Antibody substitutions against a bacterial helix-turn-helix regulator

The target is a bacterial helix-turn-helix transcriptional regulator, with this sequence: MIVANTKLLKTERVKRGLSKTDLAKKLGVNHSVIVRVEQAKGTSPRTAKAICDFFNLPFEELFTIVEQPSGR

The starting antibody Fv, numbered sequentially along each chain, is: VH: QVQLQQPGTELVNPGASLKMSCKTSGYTFTKYQVHWVKQTPGQGLEWIGAILPGFGIISYSQKFKGKATLTTDTSSSTAYMQLSSLTSEDSAVYYCARANRMAMDYWGQGTSVTVSS VL: QIVLTQSPSSLAVSVGEKVTLSCKSSQSLVSPSSGKNALAWYQQKSGRSPKLLLHWASTRASGVPDRFTGSGSGTDFTLTISSVKAEDLAVYYCQQYVTSQRTFGGGTKLEIK

Structure prediction before any mutation:
Amino acid sequence: MIVANTKLLKTERVKRGLSKTDLAKKLGVNHSVIVRVEQAKGTSPRTAKAICDFFNLPFEELFTIVEQPSGR
Amino acid sequence: QVQLQQPGTELVNPGASLKMSCKTSGYTFTKYQVHWVKQTPGQGLEWIGAILPGFGIISYSQKFKGKATLTTDTSSSTAYMQLSSLTSEDSAVYYCARANRMAMDYWGQGTSVTVSS
Amino acid sequence: QIVLTQSPSSLAVSVGEKVTLSCKSSQSLVSPSSGKNALAWYQQKSGRSPKLLLHWASTRASGVPDRFTGSGSGTDFTLTISSVKAEDLAVYYCQQYVTSQRTFGGGTKLEIK
Repeated sequence: MIVANTKLLKTERVKRGLSKTDLAKKLGVNHSVIVRVEQAKGTSPRTAKAICDFFNLPFEELFTIVEQPSGR
Repeated sequence: QVQLQQPGTELVNPGASLKMSCKTSGYTFTKYQVHWVKQTPGQGLEWIGAILPGFGIISYSQKFKGKATLTTDTSSSTAYMQLSSLTSEDSAVYYCARANRMAMDYWGQGTSVTVSS
Repeated sequence: QIVLTQSPSSLAVSVGEKVTLSCKSSQSLVSPSSGKNALAWYQQKSGRSPKLLLHWASTRASGVPDRFTGSGSGTDFTLTISSVKAEDLAVYYCQQYVTSQRTFGGGTKLEIK
């Protein structure tokens, strides 16, 4: 599961004067995707890459891989 | 003991494509990025790109976008780089390396590629 | 593109001498999440692959002797070898990872007299 560094992500977005809606438009994703990412919910590889490309930051700066428990 | 194994030498014709391997062992393959680096005597070390195995998250150097293609096979813990439309400028040593907390802490021995005219 | 400029391009020293190698960056290498400098140093001996010496500007990689120290911040960095040994004959490279577009310095060749 890919989880954002939420403090850094919010800081970088706010520095650029972007609302969550603005960032979603820039990335071509629904607003709810940005809301979930900034709540430390899991995100897709495509969304994570788009965020890293937009901010020009390494993946390991913005995201962590968290293992999910086996079996549900 | 973390290891990255690469073929030693590749001789190829101009215009061809080359897919080279980086067989990893001694660590969880999907937990660390694999980076690729080109070395030439006149240009030193050049970063080509990185891939996070399993998730398929890939970053390319702008210089190598369209030239290099990075893939992995998680079942064999192997990373691959394909170089397209080879020219003599592609003759170099190519390294794969594991990144740990962004630094490249383990390197393969390198693949020496010679593109003959 | 962040350009890393290493100086000198080469030097020759005697065993036991102190050596200081420079790496200067066109932009700040300060990590926005940690405040640490996103710079690594690599040693490459002839015919071999690079070996990580230091990361985060000043943290030694495992097994690296304490005669290798890193310092600097922002845009100016140094690698110091406090007492050079014959086995330190190599090319030394700095490398930044503050952005996704990683870049290397041009290297400094250290020769032993």

Every structure and change in binding here is a computer prediction, with nothing measured.

Round 1. The thing to know about light-chain Ser33→His is that it is predicted to weaken the interaction with the target. In CDR-L1, serine hydrogen-bonds to the target's Glu61 through both backbone and side chain. Histidine keeps the backbone bond, bonds to target Asn5 and rests against Leu8 and Glu61, while other contacts shift nearby. These gains apparently fail to repay the lost side-chain bond, and the starting design remains our reference.

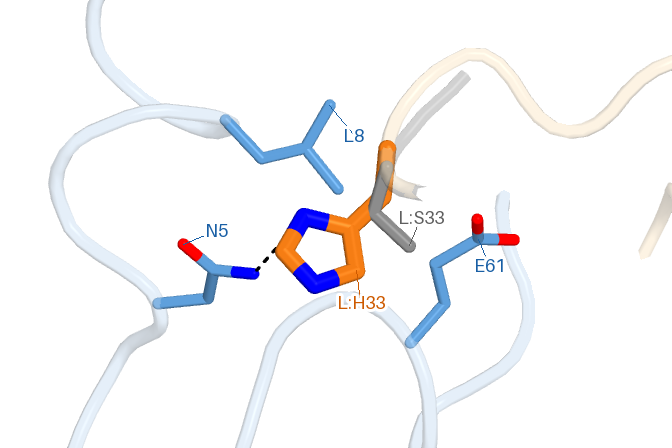
Light-chain Ser33→His, with the old side chain in gray, the new in orange, and target Asn5, Leu8 and Glu61 in blue. The close-ups each come from a single predicted structure, whose polar contacts are dashed; some don't hold up in repeat predictions, and the text doesn't count them.

Round 2. If the binder is given heavy-chain Ser59→Asp, it is expected to bind the target far worse. This CDR-H2 serine has no lasting contact with the target, yet the variant cannot be placed reliably. A new negative charge near target Asp53 could be responsible, but that is conjecture. Serine stays.

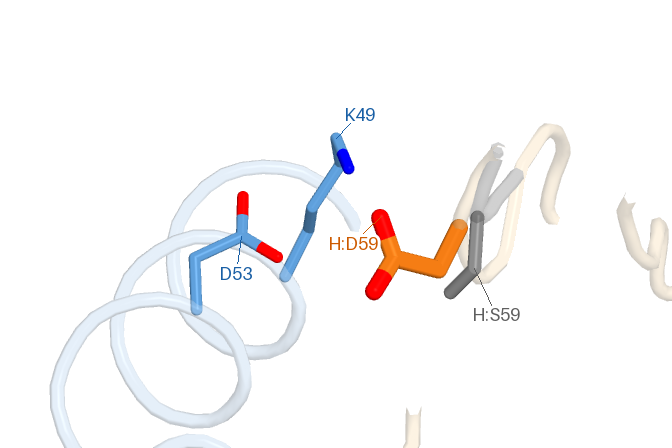
Heavy-chain Ser59→Asp, laid onto the earlier design's pose, with target Lys49 and Asp53.

Round 3. Taken alone, the light-chain Ser33→Arg variant is predicted to bind more tightly than the reference. Arginine gives up serine's bonds to target Glu61, lies against Leu8 and Glu61, and hydrogen-bonds to the backbone of Glu60. Light-chain Pro32 loses touch with Glu61, as it did with histidine. A long, positive side chain plausibly suits this acidic stretch of helix, although no salt bridge appears. This variant becomes the reference.

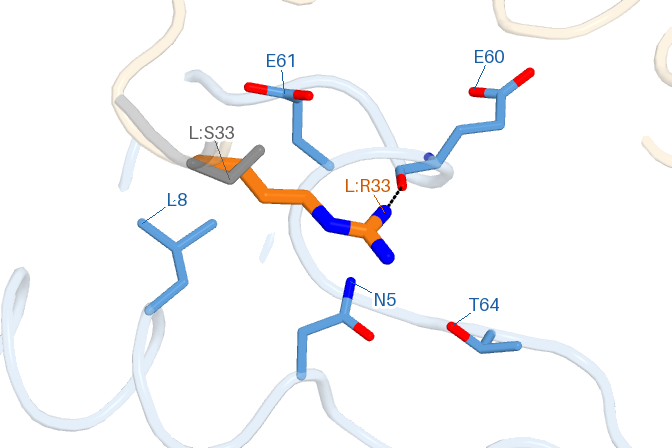
Light-chain Ser33→Arg, with target Leu8, Glu60 and Glu61.

Round 4. The predicted affinity of the light-chain Arg33→Tyr variant, set against the reference, comes out far behind. Tyrosine leans on target Asn5 and Leu8, but has none of arginine's contacts with Glu60 and Glu61. Together with histidine, it suggests that a ring against Leu8 is a poor exchange for engaging the acidic pair well. We keep arginine.

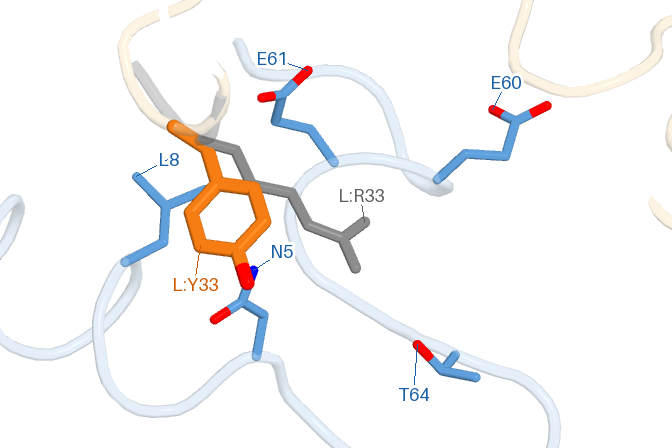
Light-chain Arg33→Tyr, with target Asn5, Leu8, Glu60 and Glu61.

Round 5. Heavy-chain Ile57→Ser, applied to this binder, yields a much looser binder in the prediction. Isoleucine, in CDR-H2, sits against the target's Pro45 and Phe59, both nonpolar helix residues. With serine, the modelled complex has no dependable arrangement. A small polar group probably cannot cover that greasy surface, so isoleucine stays.

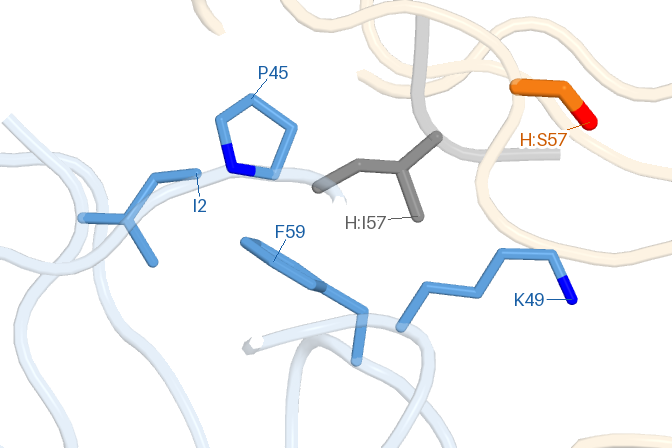
Heavy-chain Ile57→Ser, with target Pro45 and Phe59.

Round 6. The thing to know about heavy-chain Met102→Leu is that it leaves the predicted interaction about where it was. Methionine, in CDR-H3, lies across target Pro58, Glu60 and Glu61, and leucine touches the same residues. Either medium-sized nonpolar chain seems to fill the space, and the reference keeps methionine.

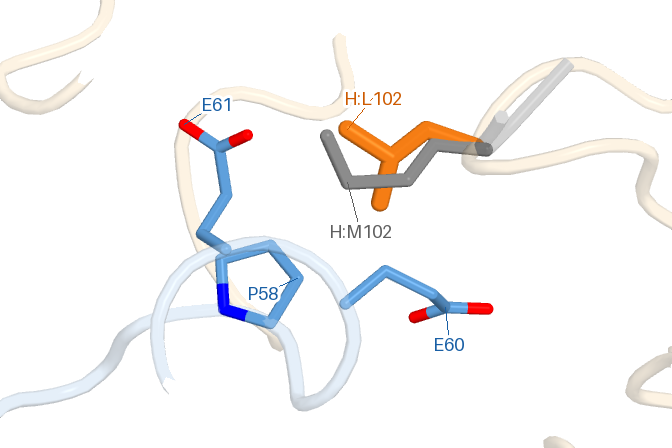
Heavy-chain Met102→Leu, with target Pro58, Glu60 and Glu61.

Round 7. If the binder is given heavy-chain Phe55→Leu, it is expected to bind the target much as before. Phenylalanine, in CDR-H2, covers target Pro45 and the strand residues Ile2 and Ile65, and so does leucine. This patch appears to need hydrophobic bulk, with no special preference for a ring. Phenylalanine remains.

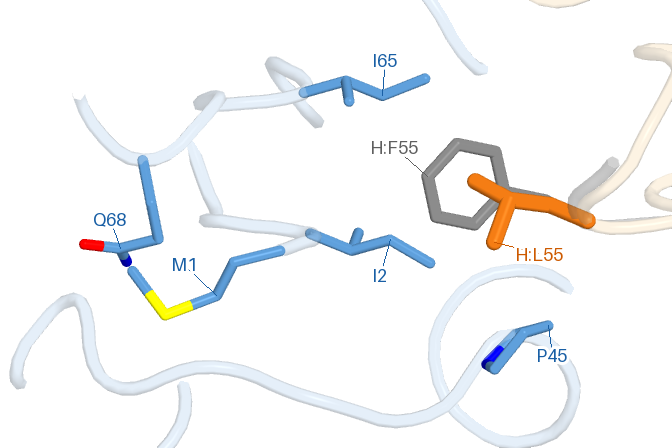
Heavy-chain Phe55→Leu, with target Ile2, Pro45 and Ile65.

Round 8. Taken alone, the light-chain Pro32→Trp variant is predicted to bind far less tightly than the reference. Proline nestles against target Leu8 and Leu57, whereas the tryptophan variant finds no convincing way to dock. The large ring may not fit, or CDR-L1 may depend on proline's rigidity. We keep proline.

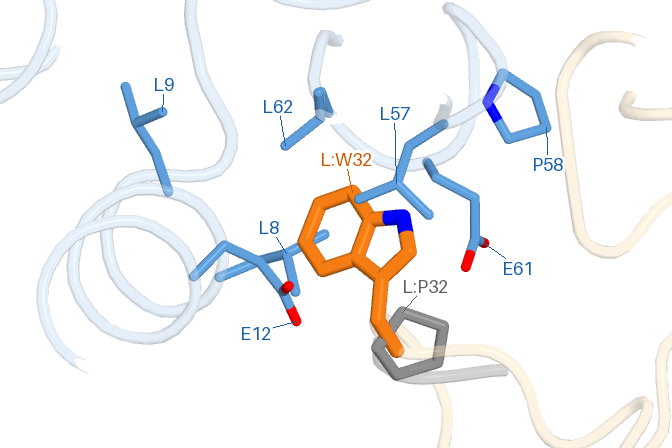
Light-chain Pro32→Trp, laid onto the earlier design's pose, with target Leu8, Glu12, Leu57 and Glu61.

Round 9. The computed affinity of the light-chain Arg33→Glu variant comes out far behind that of the reference. Where arginine engages target Glu60 and Glu61, glutamate leaves the placement of the whole binder uncertain. Repulsion from those acids is the natural inference, and it agrees with the positive residue doing best here. Arginine stays.

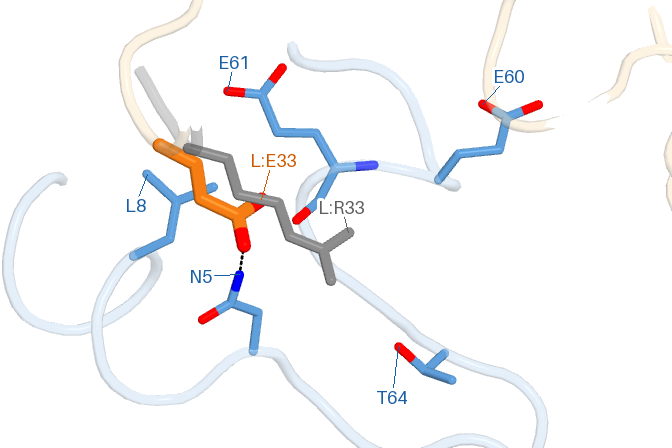
Light-chain Arg33→Glu, with target Leu8, Glu60 and Glu61.

Round 10. Heavy-chain Leu52→Ala yields what is expected to be a looser binder. Leucine reaches from CDR-H2 to the target's Phe59 and Ile65, while alanine holds no consistent contact. Shortening the side chain presumably leaves part of this hydrophobic patch uncovered, and we retain leucine.

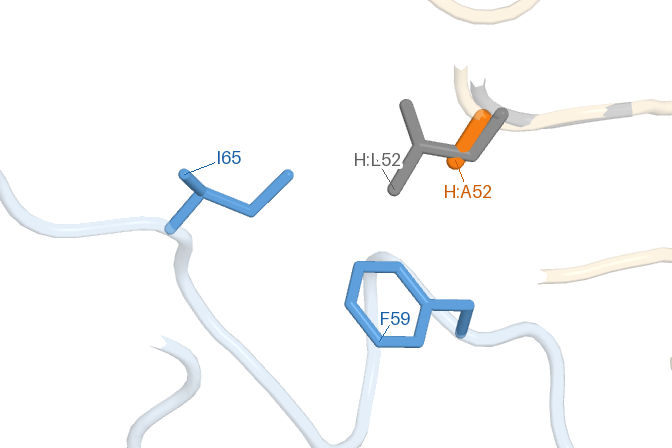
Heavy-chain Leu52→Ala, with target Phe59 and Ile65.

Round 11. The thing to know about light-chain Ser31→Pro is that it greatly weakens the modelled interaction. This CDR-L1 serine hydrogen-bonds to target Glu61, and with proline no trustworthy complex emerges. Proline cannot donate that bond, and a second proline directly before Pro32 may also distort the loop. Serine stays.

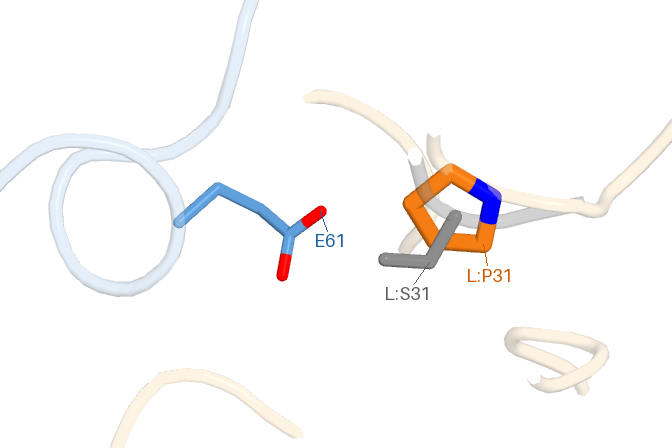
Light-chain Ser31→Pro, laid onto the earlier design's pose, with target Glu61.

Round 12. If the binder is given heavy-chain Met102→Tyr, it is expected to bind the target worse. Tyrosine still touches target Glu60 and Glu61, and adds hydrogen bonds to Glu61 and to the backbone of Glu60. Light-chain Arg33 also gains a backbone bond to Glu61. But the contact with target Pro58, which methionine and leucine share, disappears. That nonpolar fit may matter more than extra bonds, and we keep methionine.

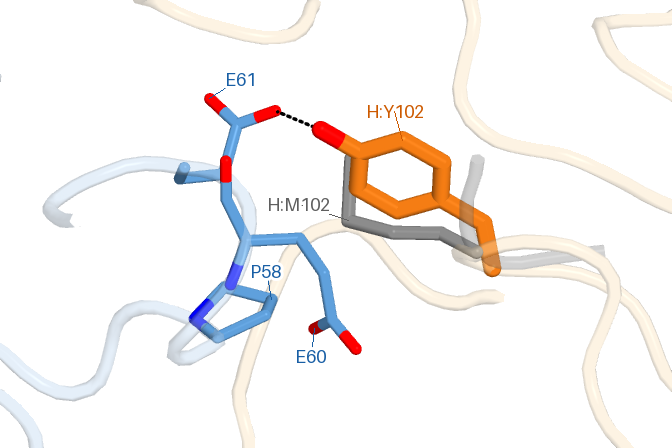
Heavy-chain Met102→Tyr, with target Pro58, Glu60 and Glu61.

Round 13. Taken alone, the light-chain Ser100→Thr variant is predicted to bind about as tightly as the reference. Serine, in CDR-L3, hydrogen-bonds to Asn56 in a target loop. Threonine bonds to the backbone of neighboring Leu57 instead, and heavy-chain Gln33 slips away from target Glu60. One small hydroxyl residue seems as good as the other, so serine remains.

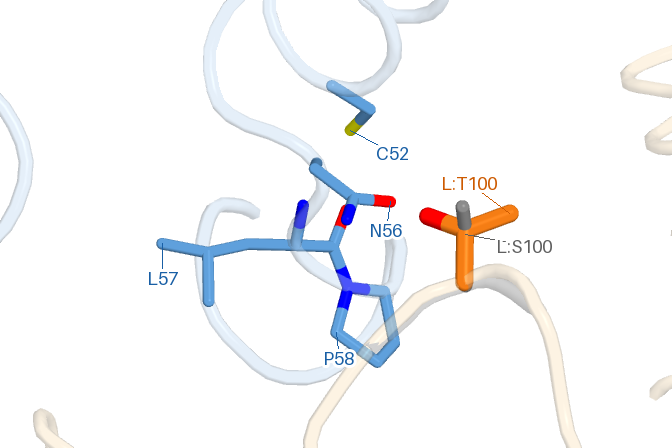
Light-chain Ser100→Thr, with target Asn56, Leu57 and Pro58.

Round 14. The predicted affinity of the light-chain Ser100→Asp variant, set against the reference, comes out behind. Aspartate loses the bond to target Asn56 and brings its charge close to target Asp53. Light-chain Thr99 also leaves Asn56, and heavy-chain Gln33 leaves Glu60. Since threonine is tolerated despite that last loss, repulsion and a poorer hold on the target loop are the likelier causes. Serine stays.

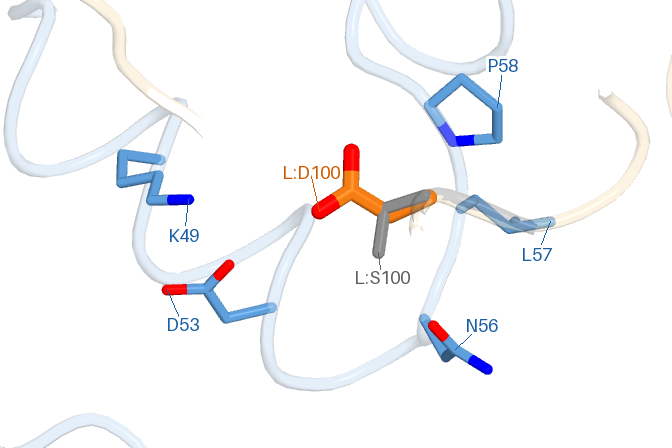
Light-chain Ser100→Asp, with target Asp53, Asn56 and Leu57.

Round 15. Heavy-chain Ile58→Asp, applied to this binder, yields a tighter binder by prediction. Isoleucine, in CDR-H2, meets the target's Lys49 only through a backbone hydrogen bond. Aspartate preserves that bond and adds a salt bridge to the same lysine, which probably explains the gain. Notice that aspartate fares badly just next door, at heavy-chain position 59, so the charge seems to need precise placement. This variant becomes the reference.

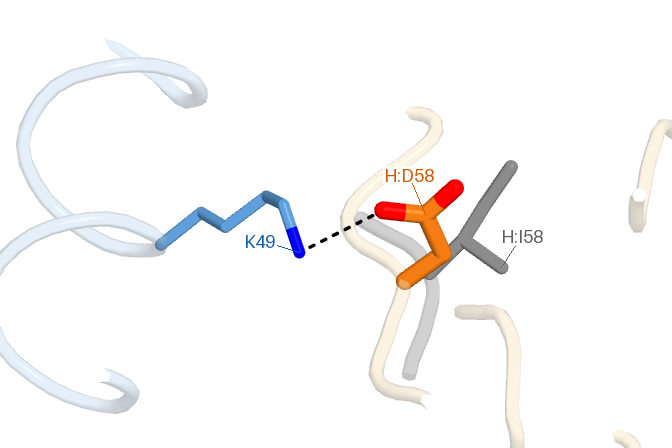
Heavy-chain Ile58→Asp, with target Lys49.

Round 16. The thing to know about light-chain Ser31→His is that it is predicted to weaken the interaction sharply. Like serine, histidine hydrogen-bonds to target Glu61, and it also presses against that residue, while light-chain Arg33 gains a backbone bond there. However, light-chain Pro32 loses target Leu8, and light-chain Arg102 loses target Pro58. The larger ring may displace its neighbors, so the bond alone appears insufficient. We keep serine.

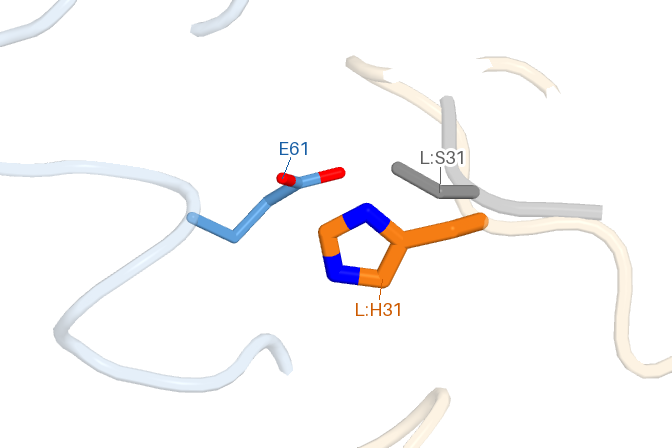
Light-chain Ser31→His, with target Glu61.

Round 17. If the binder is given heavy-chain Gln33→Phe, it is expected to bind the target better. In the reference, this CDR-H1 glutamine only grazes target Phe59 and Glu60, whereas phenylalanine settles against both. Heavy-chain Ile57 gains contact with target Ile2, and heavy-chain Leu52 gives up Phe59. The ring plausibly fills a loosely occupied space at the edge of the hydrophobic patch. We carry it into the reference.

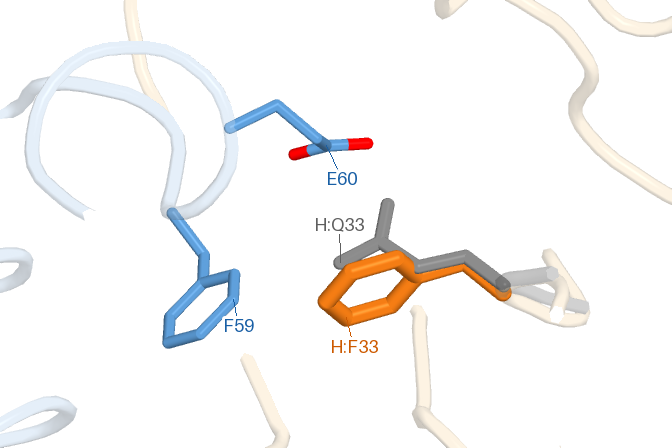
Heavy-chain Gln33→Phe, with target Phe59 and Glu60.

Round 18. Taken alone, the light-chain Tyr97→Phe variant is predicted to bind about as tightly as the reference. Either ring, in CDR-L3, makes only glancing contact with target Pro58, so the hydroxyl seems to contribute little. Tyrosine stays.

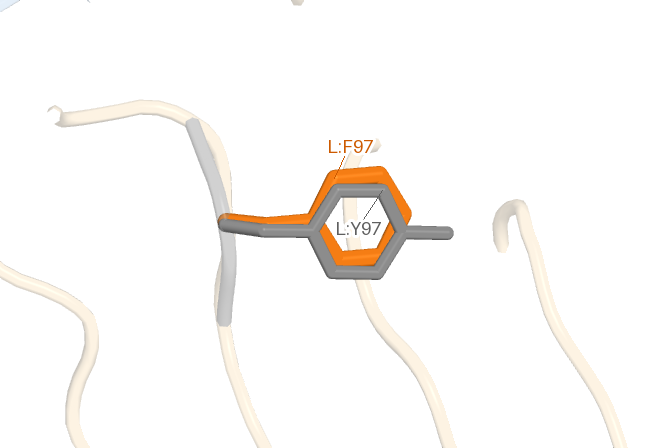
Light-chain Tyr97→Phe, with no target residue close enough to be drawn.

The best design overall carries light-chain Ser33→Arg, heavy-chain Ile58→Asp and heavy-chain Gln33→Phe. It is predicted to bind far better than the starting design, with a confidently modelled interface.

Its sequence is: VH: QVQLQQPGTELVNPGASLKMSCKTSGYTFTKYFVHWVKQTPGQGLEWIGAILPGFGIDSYSQKFKGKATLTTDTSSSTAYMQLSSLTSEDSAVYYCARANRMAMDYWGQGTSVTVSS VL: QIVLTQSPSSLAVSVGEKVTLSCKSSQSLVSPRSGKNALAWYQQKSGRSPKLLLHWASTRASGVPDRFTGSGSGTDFTLTISSVKAEDLAVYYCQQYVTSQRTFGGGTKLEIK

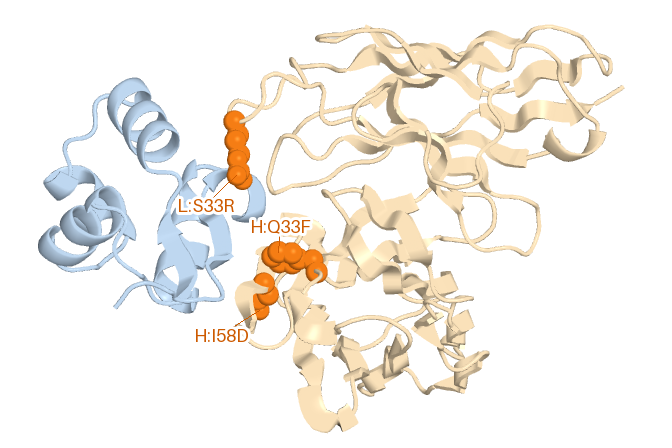
The whole final complex, with the target in pale blue, the binder in pale orange and the side chains that differ from the start as orange spheres.

So what does this target want? The predictions favor hydrophobic cover over its Ile2, Pro45, Phe59 and Ile65. The heavy chain supplies that with phenylalanine at 33, phenylalanine or leucine at 55, and isoleucine at 57. Leucine at heavy-chain 52 is also preferred to alanine, though that comparison precedes the arrival of Phe33. Alongside this patch, target Lys49 is well served by aspartate at heavy-chain 58.

Around the target's Glu60 and Glu61, the predictions favor positive charge and well-fitted hydrogen bonds. That means arginine at light-chain 33 and a small serine at light-chain 31. Light-chain Arg102, never varied, forms a salt bridge with Glu60. Nearby, light-chain Pro32 covers target Leu8 and Leu57, methionine or leucine at heavy-chain 102 covers target Pro58, and serine or threonine at light-chain 100 holds the target's Asn56–Leu57 loop.

The predictions argue against acids at light-chain 33, light-chain 100 and heavy-chain 59, and against shrinking heavy-chain 52 or 57. They also disfavor proline at light-chain 31, bulky rings at light-chain 31 through 33, and tyrosine at heavy-chain 102, even where those rings bring new contacts.